Designing a minibinder for a HotDog ACOT-type protein

An exposed strand edge poses a double chemical problem: its backbone offers hydrogen bonds only to a partner in register, while the greasy and charged side chains around it each need suitable neighbours. Here that edge belongs to a HotDog ACOT-type domain-containing protein from Lactobacillaceae. The 70-residue binder lays its first strand along it and sets a helix alongside. All structures and binding outcomes here are computed predictions, with no measurements behind them.

Target sequence: MKNAFYQVEMGDFFVSSGMLNHLNILHGGVLLKHCDSTVGVLANRYSQSRVLTVAIKNFNFACPAHVGDHIWFRVTLLKTGHHSMTFAVSIFSQGFEDSTATKIGEGLMVFVAVSEKLRPVLVKPYVVTDAEQQTKLNELMSKFDV

Starting binder: MGRVKSLDIVFSKDDDADDEEFYSLARAFLDNFFELDDTNGEWERYGAEFNFEFGPKYKVSVSVEIERDN

Each variant is made from the running best, initially the starting binder, and compared with it. Residues belong to the binder unless labelled as the target's.

Q: Should the L30I variant bind the target worse than the running best?

A: Yes, far worse, by prediction. L30, in the first helix, packs against target T53, whereas isoleucine only grazes target T53 and I56, and L7 loses target F59. Branching nearer the backbone probably fits this spot poorly.

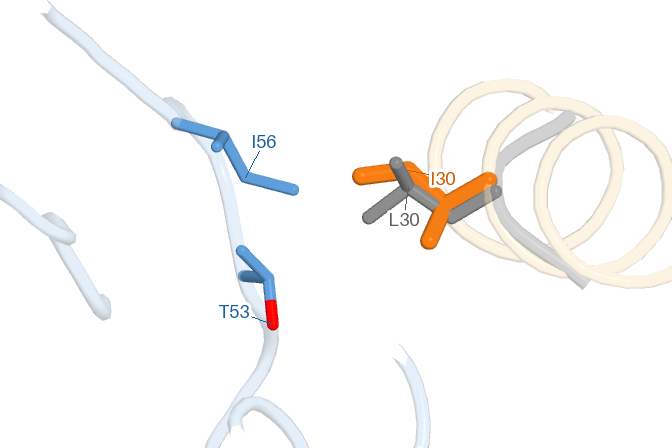
L30I beside target T53 and I56, with the old side chain gray, the new one orange and target residues blue. The close-ups each come from a single predicted structure, whose polar contacts are dashed; some don't hold up in repeat predictions, and the text doesn't count them.

Q: If the running best acquires F11Y, which way does predicted binding move?

A: Sharply downward. F11, in the first strand, pairs its backbone with target V54 and packs against it. With tyrosine, no reliable pose emerges. The added hydroxyl may lack room or a polar partner.

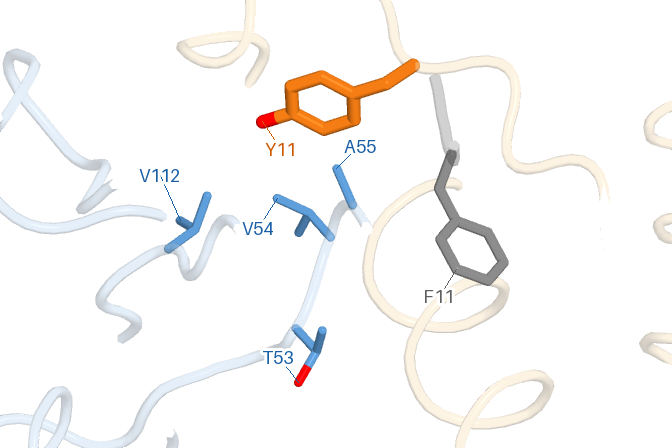
F11Y near target T53, V54, A55 and V112.

Q: Do D8Q, I9L, Y23W and E44N together undermine the running best?

A: Yes, predicted binding falls steeply, and the binder's placement becomes uncertain. Beforehand, strand residues D8 and I9 meet target I56, K57 and N58, and E44 hydrogen-bonds to target N21 and G28. Y23, in the first helix, lies on a hydrophobic patch including target L52, V54 and V112. Tryptophan might crowd it, but no replacement can be singled out.

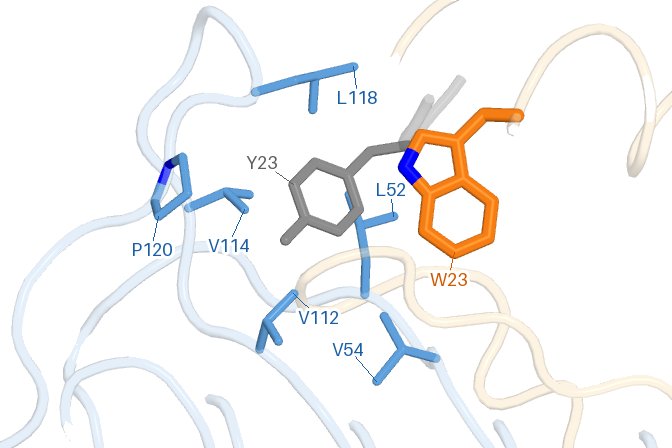
Y23W, overlaid on the earlier pose, among target L52, V54, V112, V114, L118 and P120.

Q: Is the binder worse after I9T and E35R?

A: Yes, it is expected to bind much worse, with no dependable pose. I9 pairs with and packs on target I56, while helix residue E35 forms a salt bridge with target K33. Threonine shrinks a greasy contact and arginine brings like charges together; either could matter.

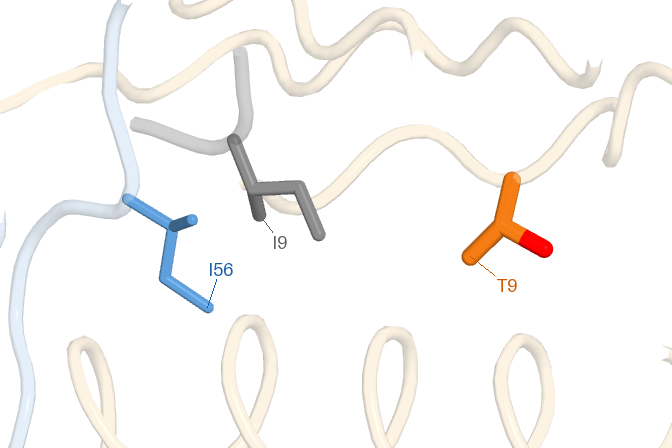
I9T, overlaid on the earlier pose, beside target I56.

Q: R27M: keep or toss?

A: Toss; predicted binding worsens. Methionine preserves this helix position's packing on target L52 but loses the salt bridge to target D36, suggesting that arginine's charge contributes.

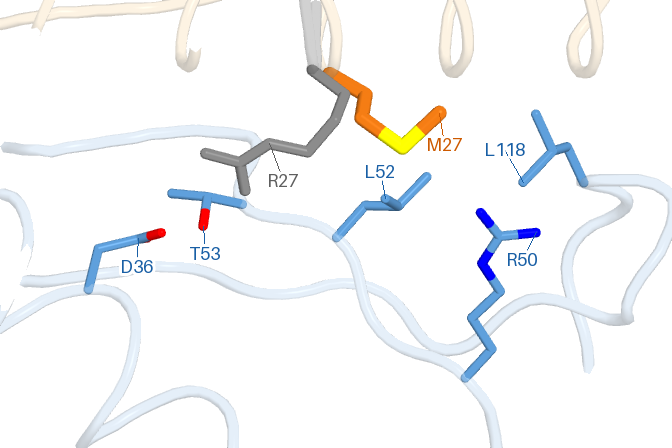
R27M near target D36, L52 and T53.

Q: With L7S, would the binder hold the target more firmly?

A: No, far less firmly in the model, which finds no convincing pose. L7 pairs its backbone with target N58 and F59 and packs on target I56 and F59. Small, polar serine probably leaves that hydrophobic surface uncovered.

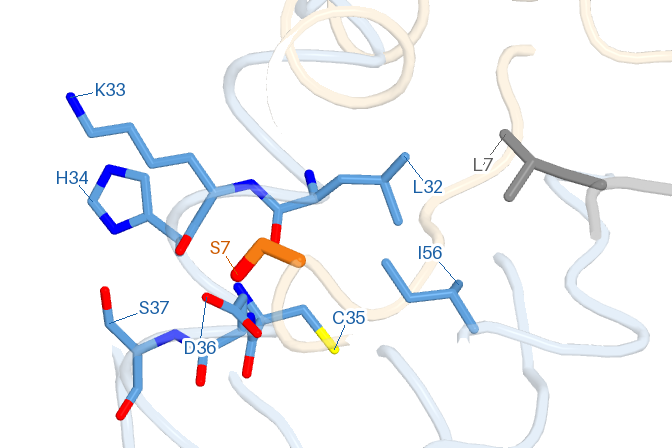
L7S, overlaid on the earlier pose, near target L32 and I56.

Q: Should a variant with R3K and D18E bind worse?

A: No, it is predicted to bind about the same, so the running best stays. Lysine gives up the hydrogen bond from R3 to target A62's backbone, and loop position 18 loses a faint touch on target R119. L7 also loses target F59. These contacts appear dispensable here.

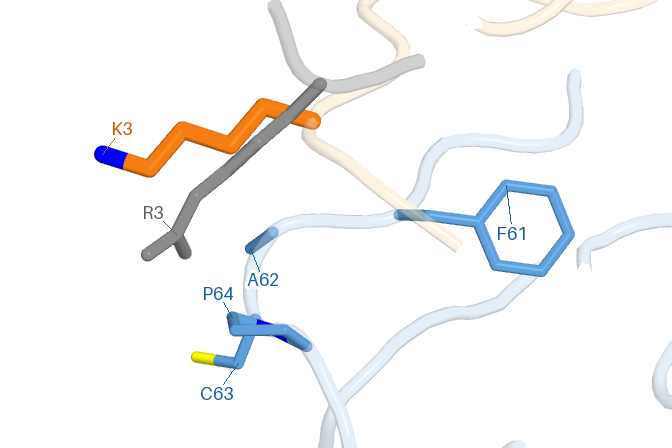
R3K beside target F61, A62, C63 and P64.

Q: Suppose the running best gains L36A: where does binding go?

A: Upward, by prediction, and this becomes the running best. Loop residue L36 has no consistent target contact, and alanine merely brushes target H27, so the contacts do little to explain the gain.

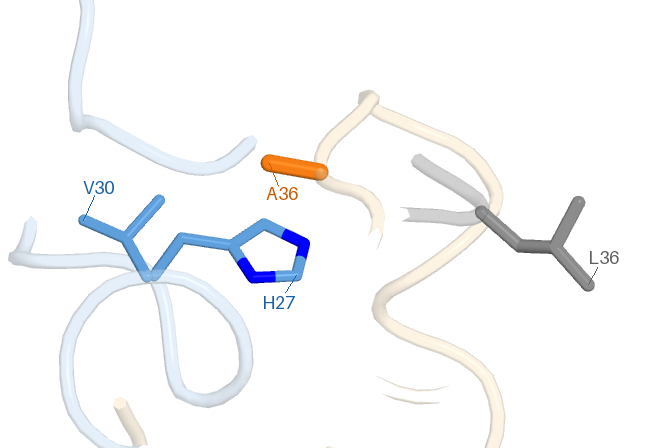
L36A near target H27 and V30, with the old binder overlaid on the new pose.

Q: Does combining V10L, F34Q, D37N and R45T undercut the running best?

A: Yes, severely in the prediction, leaving no trustworthy pose. Beforehand, V10 packs on target A55 and K57, D37 grazes target H27, and R45 rests on target H22. Helix residue F34 spans target L32, K33, D36 and I56, so losing its ring is a plausible but unproven cause.

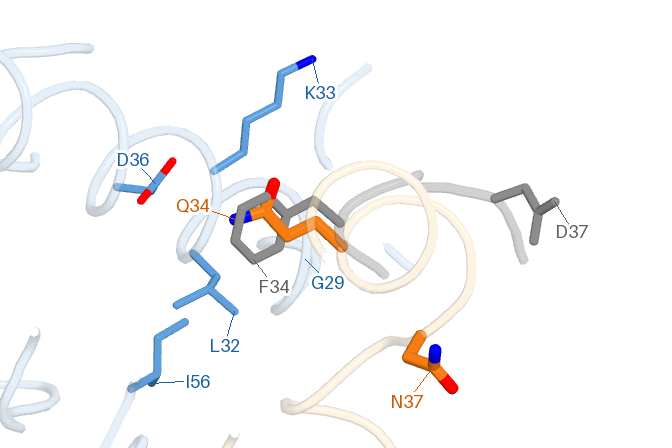
F34Q and D37N with target G29, L32, K33, D36 and I56.

Q: Does the binder fare worse after D8T and D69V?

A: No, it is predicted to bind far better and becomes the running best. T8 retains aspartate's contacts with target K57 and the backbone of target N58, and threonine generally suits strands. Near the binder's end, V69 packs on target L23 where aspartate made no lasting contact, and M1 joins it. Either replacement could supply the gain.

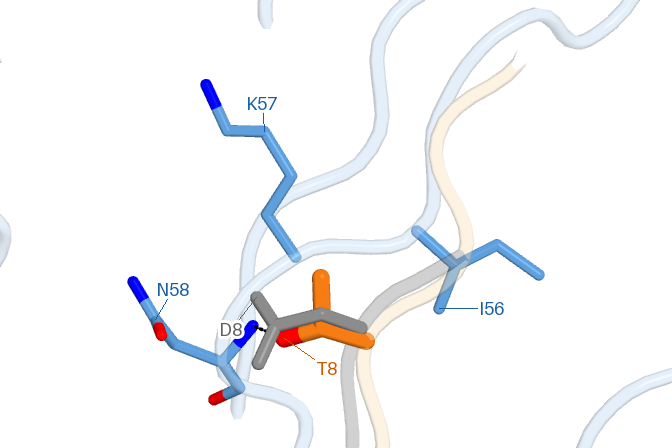
D8T beside target I56, K57 and N58.

Q: A36L, F52E, R68Y and V69E together: keep or toss?

A: Keep; predicted binding improves, giving a new running best. Position 36 returns to leucine, retaining a backbone hydrogen bond to target H27. Positions 52 and 68 have no stable target contact before or after, and E69 abandons target L23. L7 and W43 gain packing on target L32, which may help, though no single replacement earns the credit.

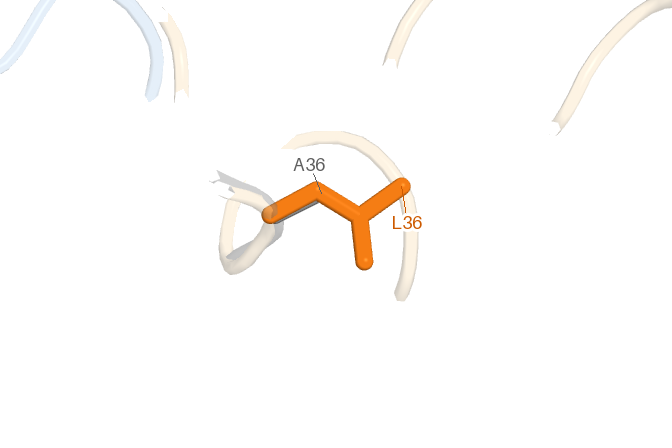
A36L, with no target residue close enough to be drawn.

Q: Would M1Q, Y23I, F34L and D37L tighten the binder's hold?

A: No, the computed hold is much weaker. Q1 hydrogen-bonds to target H22 but loses target L23, and L37 gains contacts with target H27, G28 and G29. Meanwhile I23 no longer reaches target V54, V112 or P120, and L34 misses target D36 and I56. Losing the two rings plausibly outweighs the additions.

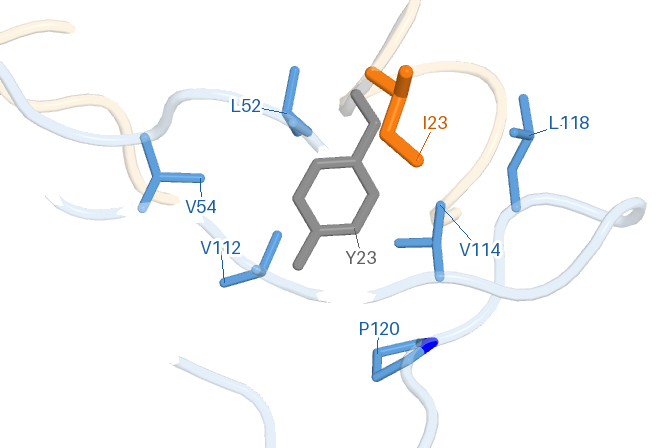
Y23I among target L52, V54, V112, V114, L118 and P120.

Q: Should we expect weaker binding with L7K and Y23F?

A: Yes, far weaker in the model, and the pose shifts. K7 loses leucine's packing on target L32 and its backbone pairing with target F59, while F23 keeps only target L118. A charge at a greasy site, the missing hydroxyl or both could be responsible.

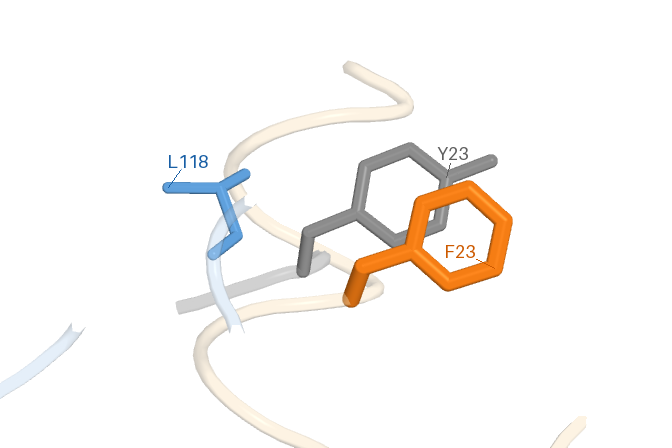
Y23F beside target L118, with the old binder overlaid on the new pose.

Q: If the running best takes on L7Y, which way does binding shift?

A: Steeply downward, by prediction. Tyrosine keeps leucine's contacts and adds packing on target I56, F59 and F61, but F34 loses target G29 and I56. The larger ring may displace its neighbour, so extra contacts need not mean a better fit.

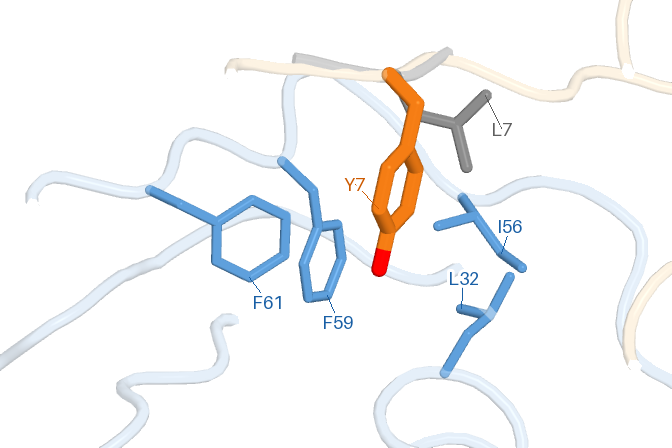
L7Y among target L32, I56, F59 and F61.

Q: Does D38E undermine what the running best does well?

A: Yes, predicted binding declines. In this loop, glutamate retains aspartate's hydrogen bonds to target N21 and G28, yet neither it nor T39 packs on target N21 any longer. L7 also loses target L32. The longer side chain probably loosens the fit.

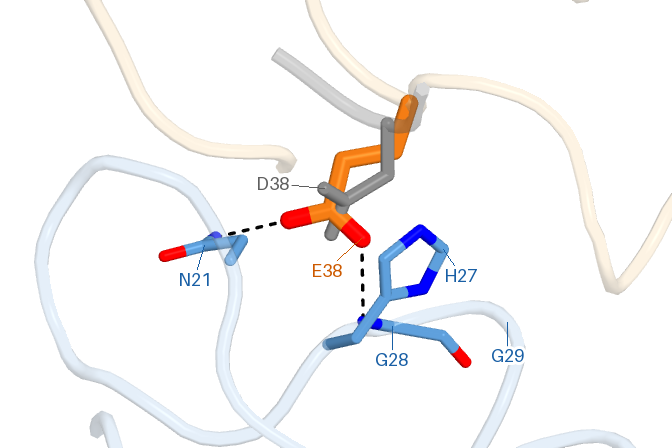
D38E near target N21, H27, G28 and G29.

Q: Is this a poorer binder after L7Y and L36D?

A: Yes, much poorer, as modelled. Y7 again adds packing on target F59 and F61 while F34 loses target G29 and I56. At position 36, aspartate loses the backbone hydrogen bond to target H27. L7Y alone already does badly, so the effect of L36D is unclear.

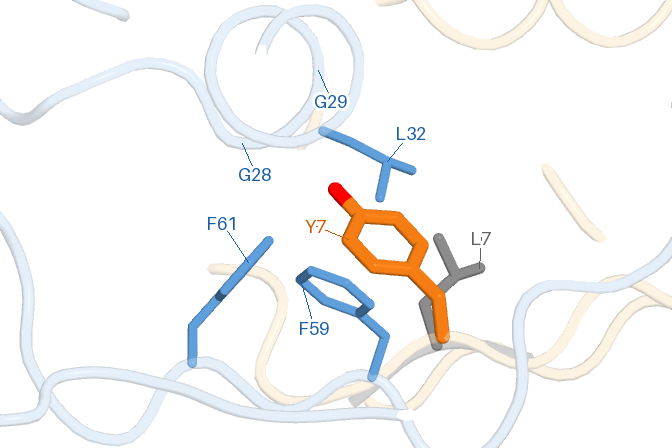
L7Y with target G28, G29, L32, F59 and F61.

Q: V4W with D19V: keep or toss?

A: Toss; predicted binding drops heavily and no pose is well supported. Strand residue V4 packs on target F61, and helix residue D19 on target P120. Tryptophan may be too bulky, or valine may disfavour the helix; this variant cannot separate them.

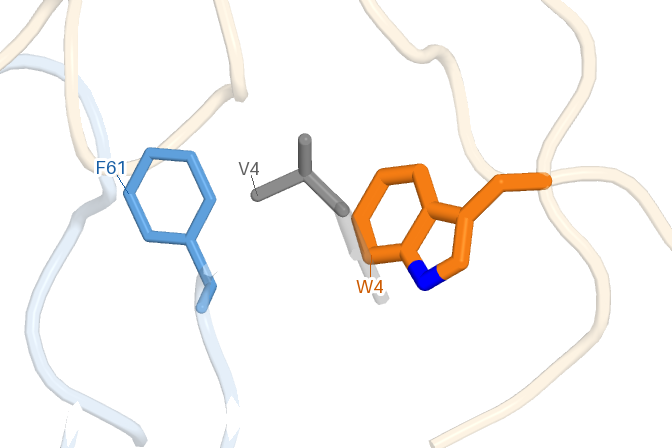
V4W, overlaid on the earlier pose, beside target F61.

Q: Would D19N give a firmer grip?

A: No, the predicted grip is about as firm, and the running best stays. Asparagine packs on target P120 just as aspartate does, suggesting that the negative charge is unnecessary.

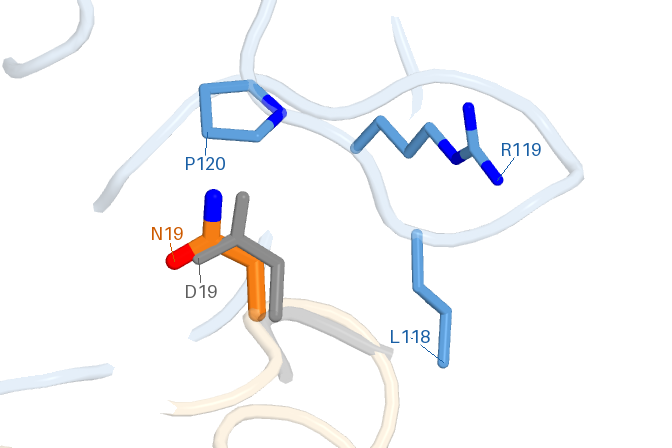
D19N near target L118, R119 and P120.

Q: Should K5P, E20Q, L30V and F34M together make binding worse?

A: Yes, far worse, by prediction. P5 retains a backbone hydrogen bond with target F61, and position 20 trades target L118 for K117. V30 only skims target T53, echoing isoleucine there, and M34 loses target G29 and I56. Thinner helix packing is a likely cause, though the blame cannot be apportioned.

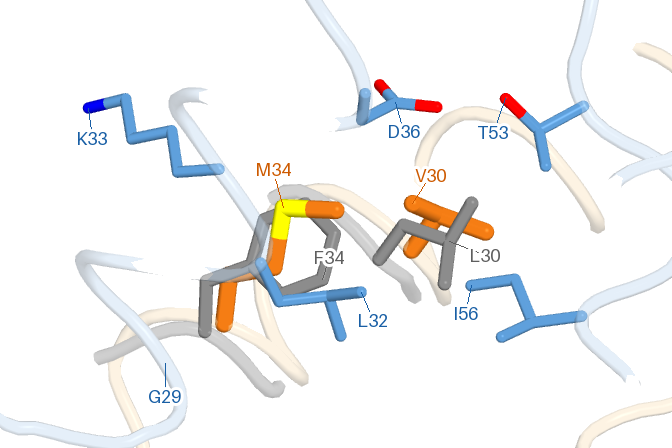
F34M and L30V with target G29, L32, K33, D36, T53 and I56.

The overall best is the variant made with A36L, F52E, R68Y and V69E. It differs from the start by D8T, F52E, R68Y and D69E, has a confidently modelled interface and is predicted to bind far better.

Final binder: MGRVKSLTIVFSKDDDADDEEFYSLARAFLDNFFELDDTNGEWERYGAEFNEEFGPKYKVSVSVEIEYEN

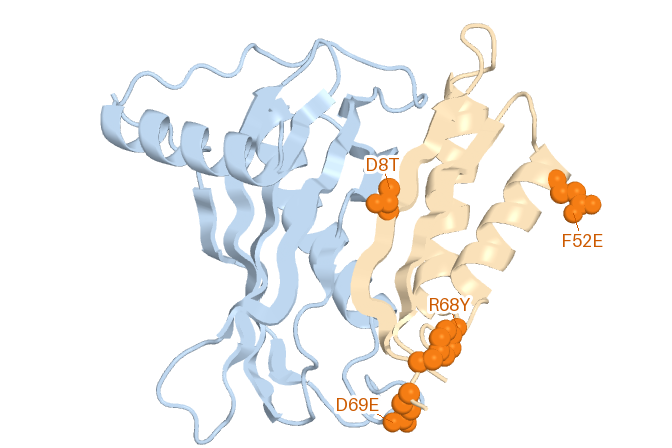
The final complex, target pale blue and binder pale orange, with side chains that differ from the start as orange spheres.

The predictions favor a strand paired along target V54 to F61, with closely fitted hydrophobic side chains. L7 suits the surface around target L32 better than serine or tyrosine, and F11 suits target V54 better than tyrosine. The best design also keeps V4 and I9 and carries T8, though none of these is tested alone.

On the helix, they favor L30 against target T53 and a positive R27 opposite target D36. Y23 covers the patch around target L52 and V112, and F34 spans target G29 to D36 and I56. Every variant replacing either ring does far worse in the model, always with other replacements present. In the loop, short D38 is preferred to glutamate beside target N21 and G28.

Position 19 tolerates asparagine, and R3K with D18E makes little predicted difference. The changes to avoid are added bulk or polarity at the strand's hydrophobic positions, branching next to the backbone at position 30, and loss of the salt bridge to target D36.